Tuning a minibinder against a Caloramator BclA domain protein

The surface this binder covers on its target, a BclA C-terminal domain-containing protein from Caloramator, combines an exposed strand edge, neighboring strands and loops, and a helix bearing tryptophans. The binder is a 78-residue miniprotein built from strands. All structures here are modeled, and the effects on binding are estimates that no experiment has tested.

Target sequence: MTCNKCMGDNYFDWCFKWLCKEEEIENGNGNGQVPTCDAGYIYRLEGSDFVDFDEGSAIEFQGAVLRGGIGFQASSPTDITISSPGLYKVTFYLNCQSRSIVGLQLVVNNTPQPVLPQYTYKNNAASQFIYGQALIEITAPNTILRIFVLKDVTLDKTQQNEPQSVNASVLIKKVCQS

Starting binder: DLVGKKVSLQVRRKDGVRESYAAEILSVDGNVVVFRLAADYSKSRKIEGTAEFEVDGELYEAEATVEIKGDIATVRAN

Predicted starting complex, target first:
């Protein structure tokens, strides 16, 4: 990371502290002996409007809780990154308002892979959720997992006087090393 | 200049858990950056850890206290 910009004169101390902090030694996790697990919970909360995802796109998420080699950034909202090979358990949920079909898709070396039938899931009627579960072997580092849209998805919205809730989520955990 | 930019706010907790939030920068004042989150998280919550976000290829990272209240995150760099 380069230290290229300040946020203006009235932020001089802040800019100096933020932009050049990588030169300091970080003592992050403590000792490197803490057992790690590779797990992630990646989710999307209902908004005030329905959200549509067209055939050929992927479900976009908004936030995550992550450990180890599972990654997510909202700037790449379709992409769940899996840093290391292994066998992964994946569970996902979509609260749909449309008759939808989705699949668990891997992207390997920037190349989207075909969605296979054993990783394809659908609801039987509009206003029913889709629930999927799979074991997926990851054979390459830095593989991306997406929920790929095979038939248009409309995700539910928050109804008046109801709390916001999850309308899309993925739980992923490494269950075996490769 | 940062106000209005959409970012991924990453918070790395001291226990090794990382949390990611879709966010928009609302204000920058000294060591404090305020974000609007894409969702309303309801309860107030404080997180001690490392905060990180990227704007136009520039990475901003600091040890910080992150307070999330509703759809607002307030990041105060230590």
């Amino acid at each position: 990371m380069t230290c290229n910009k300040c946020m203006g004169d009235n932020y001089f101390d802040w800019c100096f502290k933020w932009l050049c902090k990588e030169e300091e030694i970080e003592n992050g996790n403590g000792n490197g002996q803490v057992p790690t697990c590779d797990a992630g919970y990646i989710y999307r909360l209902e908004g005030s409007d329905f959200v549509d995802f067209d055939e050929g796109s992927a479900i976009e998420f908004q936030g995550a809780v992550l450990r180890g080699g599972i990654g997510f950034q909202a700037s790449s909202p379709t992409d769940i990154t899996i840093s290391s090979p292994g066998l992964y358990k994946v569970t996902f949920y979509l609260n749909c308002q449309s008759r939808s079909i989705v699949g668990l898709q891997l992207v390997v070396n920037n190349t989207p892979q075909p969605v296979l039938p054993q990783y394809t899931y659908k609801n039987n009627a509009a206003s029913q959720f889709i629930y999927g579960q799979a074991l997926i072997e990851i054979t390459a580092p830095n593989t991306i997992l997406r929920i790929f849209v095979l038939k248009d998805v409309t995700l539910d919205k928050t109804q008046q006087n109801e709390p916001q809730s999850v309308n899309a989520s993925v739980l992923i955990k490494k269950v075996c090393q490769s | 200049d940062l106000v209005g930019k959409k970012v991924s706010l990453q918070v790395r907790r001291k226990d090794g858990v990382r949390e990611s939030y879709a966010a928009e920068i609302l204000s920058v004042d000294g060591n404090v950056v305020v974000f609007r989150l894409a969702a309303d998280y309801s309860k107030s919550r404080k997180i001690e850890g490392t905060a990180e976000f990227e704007v136009d290829g520039e990475l901003y990272e600091a040890e910080a206290t992150v307070e999330i209240k509703g759809d607002i995150a307030t990041v105060r760099a230590n």

The binder's second strand pairs with the target's edge: binder Arg18, Ser20 and Ala22 make backbone hydrogen bonds with target Leu66, Ala64 and Gln62, respectively. Each mutant alters the binder and is compared with the incumbent, the best design so far.

The first mutant combines p.Gln10Gly and p.Ala62Ser. Gln10, in the first strand, hydrogen-bonds to the backbone of target Phe72 and rests on target Gln73, while Ala62, in the fifth, grazes target Trp18. Predicted affinity falls. The binder shifts, Gly10 has no stable partner, and Ser62 meets target Trp14. Glycine may loosen the strand, though either mutation could be responsible.

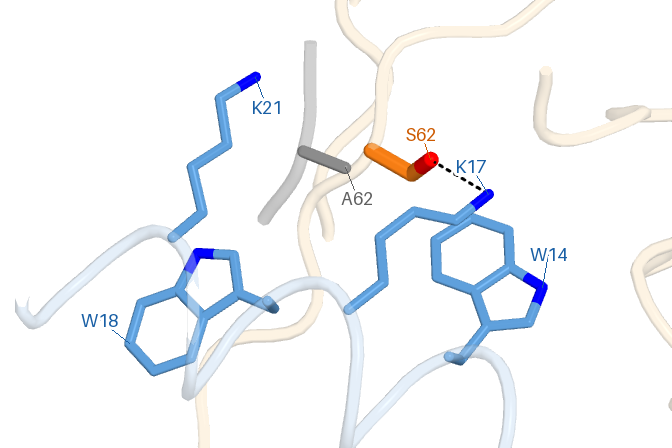
The p.Ala62Ser site, with the old side chain in gray, the new in orange, and target Trp14, Lys17, Trp18 and Lys21 in blue. Dashes in these pictures mark polar contacts in a single prediction; some don't hold up in repeat predictions, and the text doesn't count them.

In p.Arg18Trp, tryptophan replaces an arginine that pairs with and lies against target Leu66 and hydrogen-bonds to the backbone of target Gly68 and Ile70. The predicted loss is large. No reliable bound arrangement emerges, plausibly because a rigid indole cannot reproduce arginine's reach and hydrogen bonding into that loop.

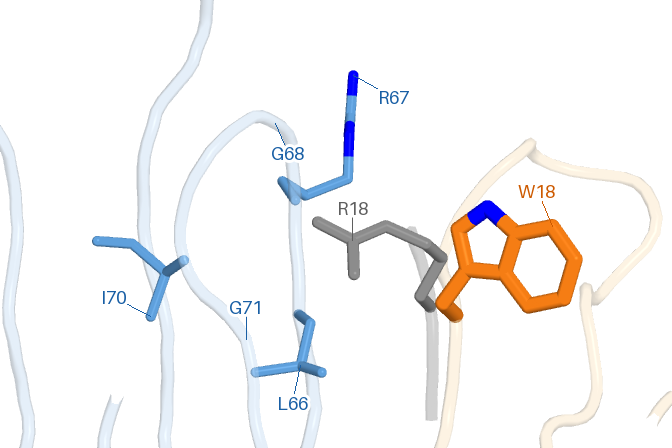
The p.Arg18Trp site with target Leu66, Arg67, Gly68 and Ile70.

The mutations p.Asp40Tyr and p.Tyr41Glu alter a binder loop. The Asp40 backbone bonds to target Gln164, while Tyr41 hydrogen-bonds to target Tyr43 and packs against target Tyr43 and Leu45. This mutant scores below the incumbent. Tyr40 only brushes the surface and Glu41 holds no contact, suggesting that a ring placed next door cannot replace the original.

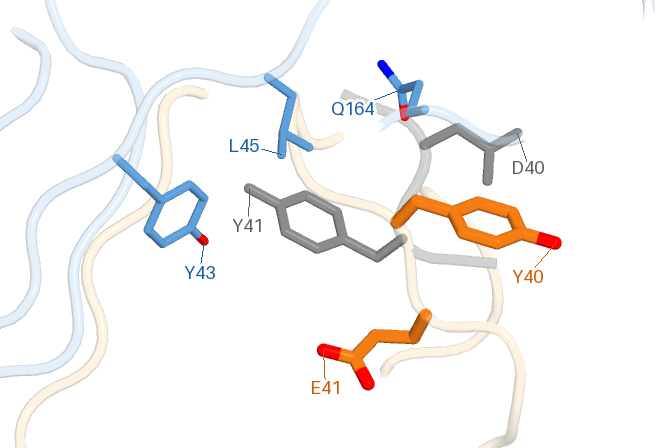
The mutations p.Asp40Tyr and p.Tyr41Glu beside target Tyr43, Leu45 and Gln164.

Next come p.Ala22Val and p.Asn31Asp. Ala22 pairs with and leans on target Gln62, and loop residue Asn31 skims target Trp14. Predicted affinity rises, making this the incumbent. Val22 keeps the pairing and also reaches target Phe72 and Ala74. The binder resettles, bringing its Ala38 and Ala39 against target Gln62 and giving up Gln10's bond to target Phe72. Valine suits strands and probably fills hydrophobic space here, although its effect is not separated from that of Asp31.

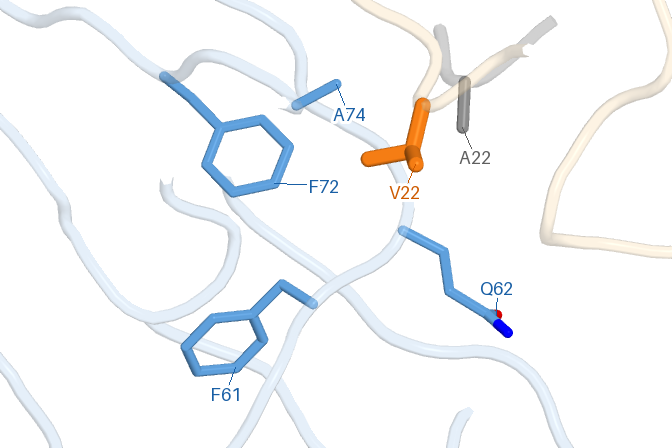
The p.Ala22Val site among target Phe61, Gln62, Phe72 and Ala74.

With p.Glu63Arg, the charge reverses at a fifth-strand position lacking any lasting target contact. Predicted affinity is essentially unchanged. Arginine finds no partner either, which likely explains the indifference. Like any mutant that merely ties, it is not carried forward.

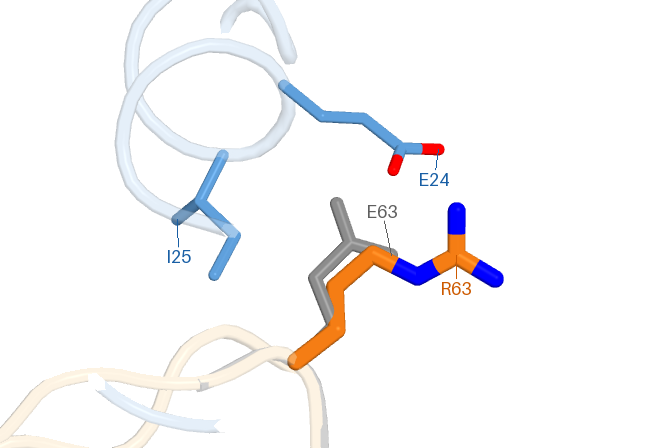
The p.Glu63Arg site with target Glu24 and Ile25, the old binder overlaid on the new pose.

On the same strand, p.Tyr60Met replaces a tyrosine that has no steady contact in the incumbent. The mutant scores about level. Met60 nestles against target Cys6, Trp18 and Cys20, but binder Arg12 now approaches target Lys21, and repulsion between these positive charges may offset the packing.

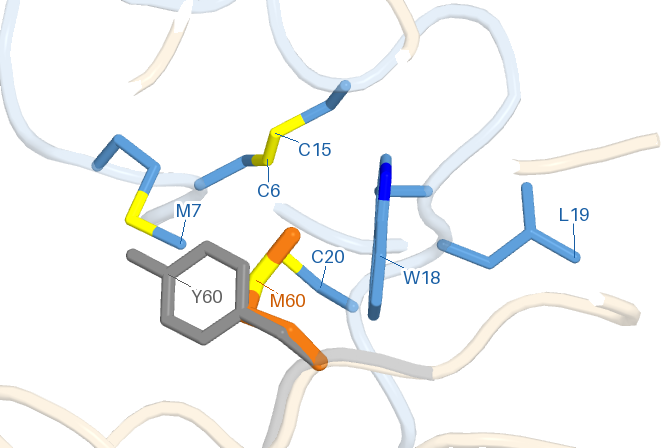
The p.Tyr60Met site with target Cys6, Trp18 and Cys20, the old binder overlaid on the new pose.

The pair p.Val7Ile and p.Ala77Lys changes a first-strand valine that grazes target Ala74 and a sixth-strand alanine without a regular partner. Affinity is expected to stay much the same. Ile7 remains marginal, while Lys77 lies against target Trp14. The added contacts do not explain the tie.

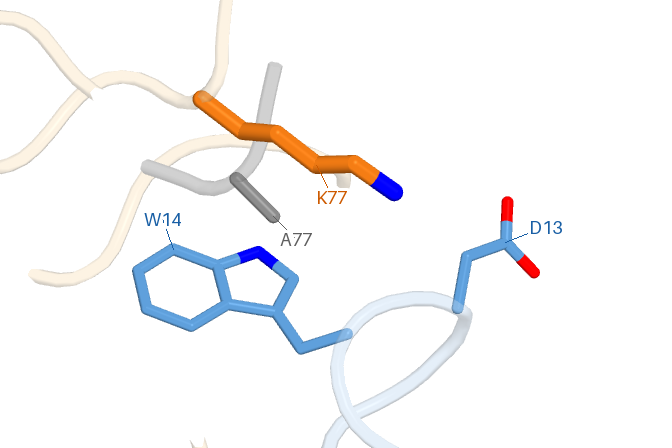
The p.Ala77Lys site beside target Asp13 and Trp14.

Another mutant carries p.Asp15Phe and p.Leu59Ala. Loop residue Asp15 lightly touches target Arg67, as fifth-strand Leu59 does target Trp18. Predicted affinity holds steady. The new residues bond through their backbones to target Arg67 and Lys21, respectively, while binder Val17 leaves target Arg67, so gains and losses may cancel.

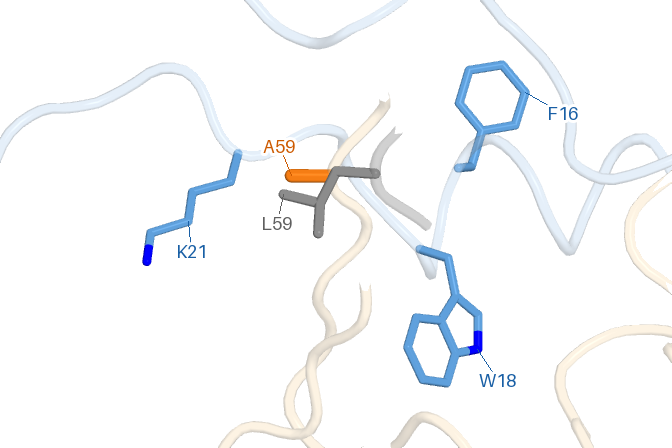
The p.Leu59Ala site with target Phe16, Trp18 and Lys21.

Now consider p.Val33Lys with p.Ala38Asn. Val33, in the third strand, rests on target Trp14; loop residue Ala38 touches target Gln62 and bonds to it through the backbone. The combination is expected to reduce affinity sharply. Asn38 hydrogen-bonds to target Gln62, but Lys33 disengages, and the shifted binder loses Val22's strand pairing and its contact with target Phe72. Charge at a hydrophobic contact, extra bulk in the loop, or both could be the cause.

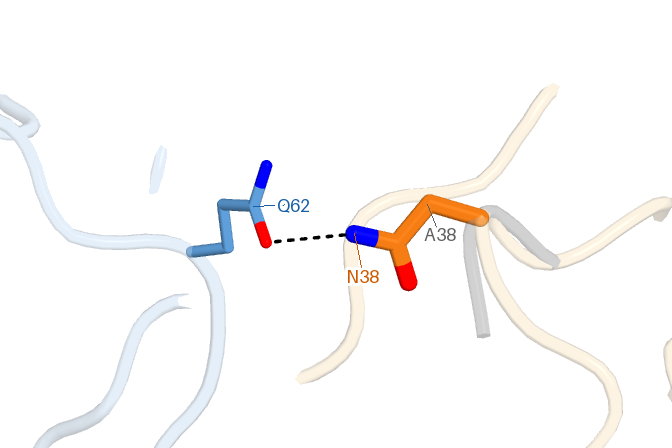
The p.Ala38Asn site with target Gln62, the old binder overlaid on the new pose.

In the mutant with p.Ser42His and p.Ala62Leu, the original loop serine sits against target Gln164 and bonds to it through backbone and side chain, whereas Ala62 has no persistent contact. There is no clear predicted gain or loss. The binder shifts and loses Asp40's backbone bond, but His42 still touches and hydrogen-bonds to target Gln164, perhaps an adequate substitute. Leu62 stays unengaged.

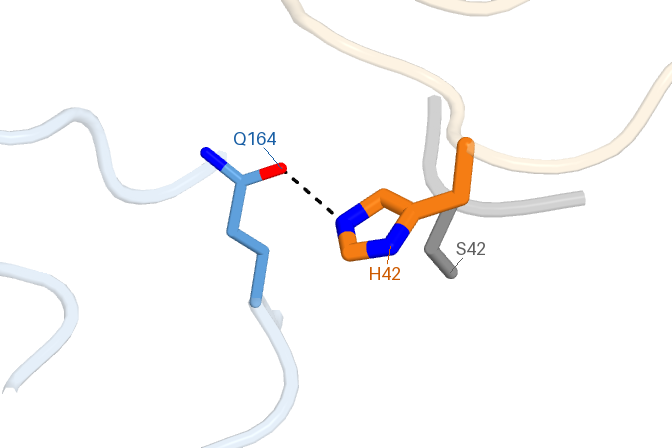
The p.Ser42His site with target Gln164, the old binder overlaid on the new pose.

The mutation p.Val17Thr changes a second-strand residue lying against target Arg67. It is expected to enhance affinity and joins the incumbent. Thr17 preserves the contact, and the backbone of binder Asp15 gains a hydrogen bond to the same arginine. Threonine keeps valine's branched shape while adding polarity, which may better suit a charged neighbor.

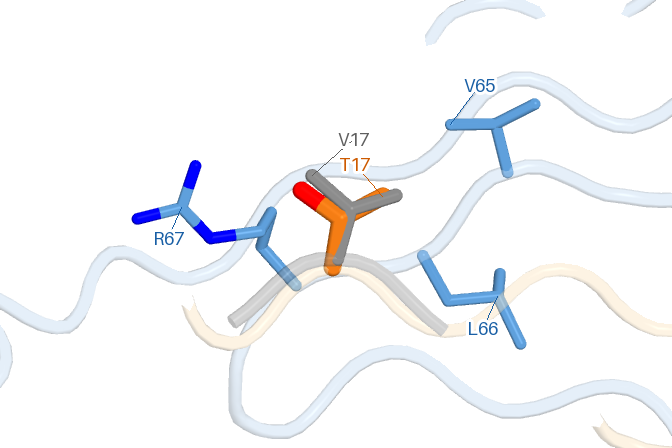
The p.Val17Thr site with target Val65, Leu66 and Arg67, the old binder overlaid on the new pose.

Farther along that strand are p.Glu19Leu and p.Ser20Val. Glu19 scarcely meets target Ala64 and Val65; Ser20 pairs with target Ala64 and hydrogen-bonds to the backbone of target Phe72. The mutant scores above the incumbent and replaces it. Leu19 packs against target Val65, and Val20 retains the pairing while contacting target Leu66 and Phe72. Covering these nonpolar groups apparently outweighs losing the serine's bond and that of binder Ser8 to target Gln73, though the mutations cannot be credited separately.

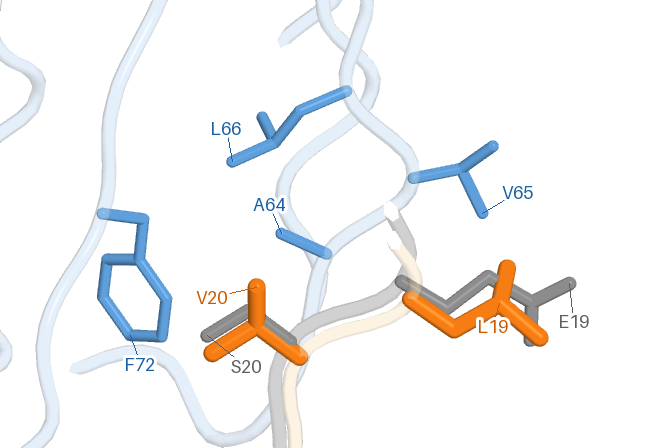
The mutations p.Glu19Leu and p.Ser20Val with target Ala64, Val65, Leu66 and Phe72.

The mutations p.Tyr41Leu and p.Leu59Ile replace the tyrosine seated on target Tyr43 and Leu45 and a leucine now resting on target Lys21. The result is a predicted loss. Ile59 keeps its contact and adds a backbone bond, but Leu41 hardly reaches the tyrosine's partners, and binder Ser42 loses its bonds to target Gln164. The missing ring and hydroxyl are the likelier cause.

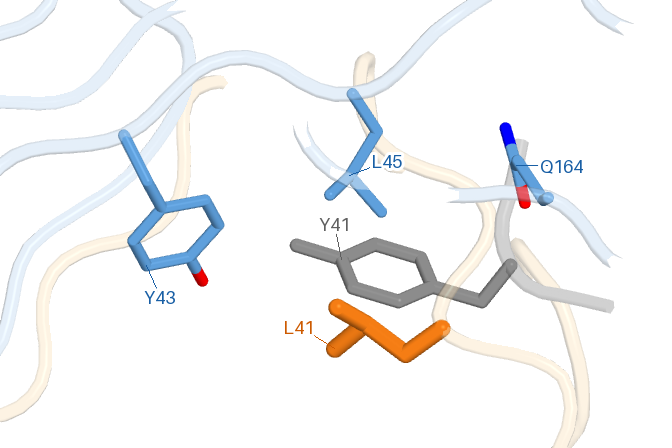
The p.Tyr41Leu site with target Tyr43, Leu45 and Gln164.

With p.Glu58Asp, a fifth-strand side chain forming a salt bridge to target Lys5 is shortened. Predicted affinity barely moves. Asp58 maintains the bridge, so either length seems able to deliver the charge.

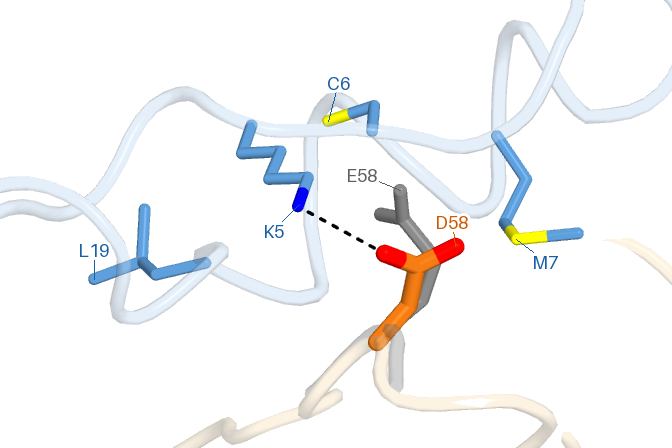
The p.Glu58Asp site with target Lys5, Cys6, Met7 and Leu19.

Next, p.Val32Ile accompanies p.Tyr41Val. Third-strand Val32 has no steady partner, while Tyr41 engages target Tyr43 and Leu45. Predicted affinity falls steeply. Ile32 stays uninvolved, Val41 merely grazes target Gln164, and binder Ala38 and Ser42 lose their hydrogen bonds to the target. This suggests that tyrosine helps seat the whole loop, although Ile32 could also contribute.

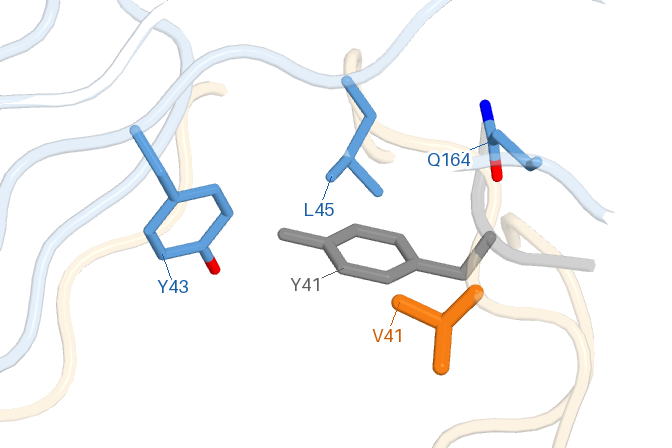
The p.Tyr41Val site with target Tyr43, Leu45 and Gln164.

The pair p.Asp1Met and p.Leu59Met alters the binder's first residue, which brushes target Tyr11, and the leucine against target Lys21. The mutant roughly matches the incumbent. Met1 holds no contact and Met59 only skims target Leu19, implying that the leucine's packing matters little.

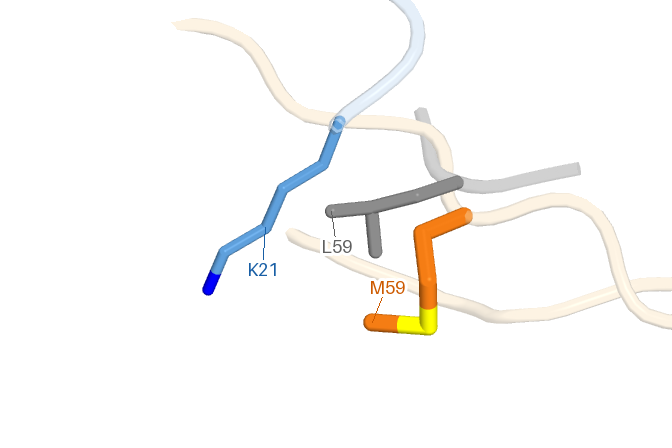
The p.Leu59Met site near target Lys21.

Another pairing is p.Leu26Val with p.Ala77Pro. Second-strand Leu26 lacks a stable contact, and Ala77 just reaches target Lys17 and Trp18. No appreciable change in affinity is predicted. Val26 remains unengaged, while Pro77 settles against both helix residues. Proline's poor fit to strands may cancel any benefit.

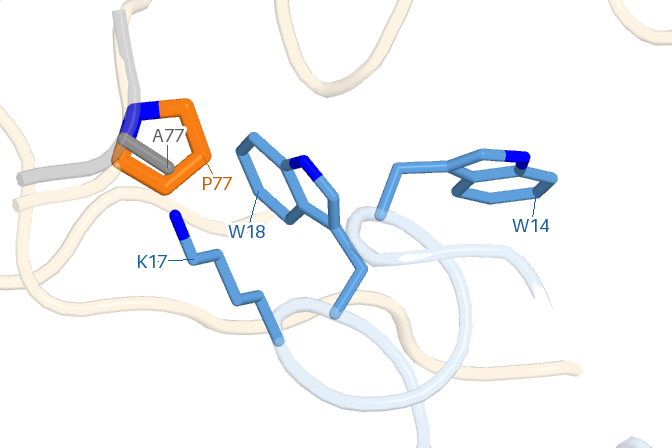
The p.Ala77Pro site with target Trp14, Lys17 and Trp18.

The mutations p.Gly30Leu and p.Glu61Arg replace a loop glycine that grazes target Trp14 and a fifth-strand glutamate lying on target Lys21. Predicted affinity stays about level. The binder shifts, with Leu30 against target Trp14 and Cys15 and Arg61 making only glancing contacts, possibly an even trade.

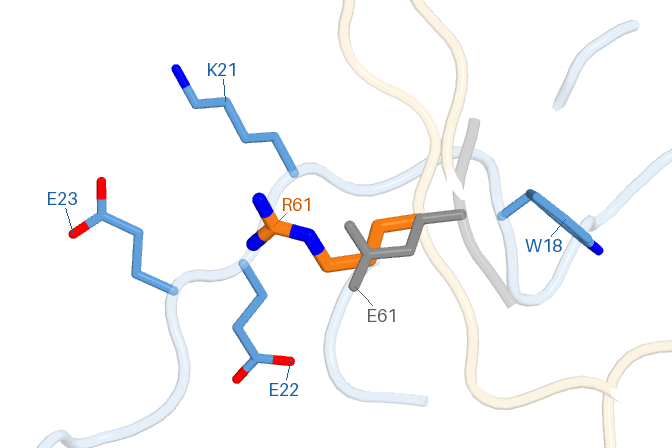
The p.Glu61Arg site with target Trp18, Lys21, Glu22 and Glu23.

The best design overall carries p.Val17Thr, p.Glu19Leu, p.Ser20Val, p.Ala22Val and p.Asn31Asp. Its predicted affinity is far above that of the starting binder, and its interface is modeled with confidence. In this model, binder Asp31 also forms a salt bridge with target Lys17.

Final binder: DLVGKKVSLQVRRKDGTRLVYVAEILSVDGDVVVFRLAADYSKSRKIEGTAEFEVDGELYEAEATVEIKGDIATVRAN

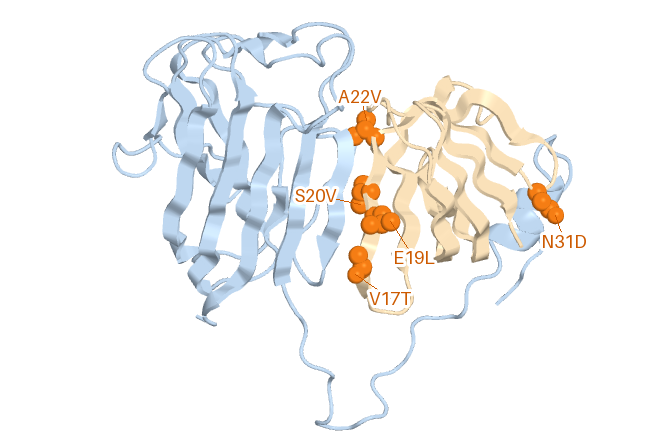
The final complex, with the target in pale blue, the binder in pale orange, and side chains that differ from the start as orange spheres.

The predictions favor a binder that pairs its second strand with the target edge from Gln62 to Leu66 and covers the adjacent nonpolar surface. On the binder, that means leucine at 19 and compact, branched valines at 20 and 22, with threonine at 17 beside target Arg67 and arginine at 18 bonding into the target loop. They also favor tyrosine at 41, against target Tyr43 and Leu45, and, less certainly, a hydrophobic residue at 33, a small one at 38 and aspartate at 31.

The predictions argue against tryptophan at 18 and, on the evidence of paired mutations, against glutamate or aliphatic residues at 41, glycine at 10 with serine at 62, and lysine at 33 with asparagine at 38. Extra packing around the target's helix brings no clear predicted gain, so the paired strand and the tyrosine-bearing loop deserve attention first.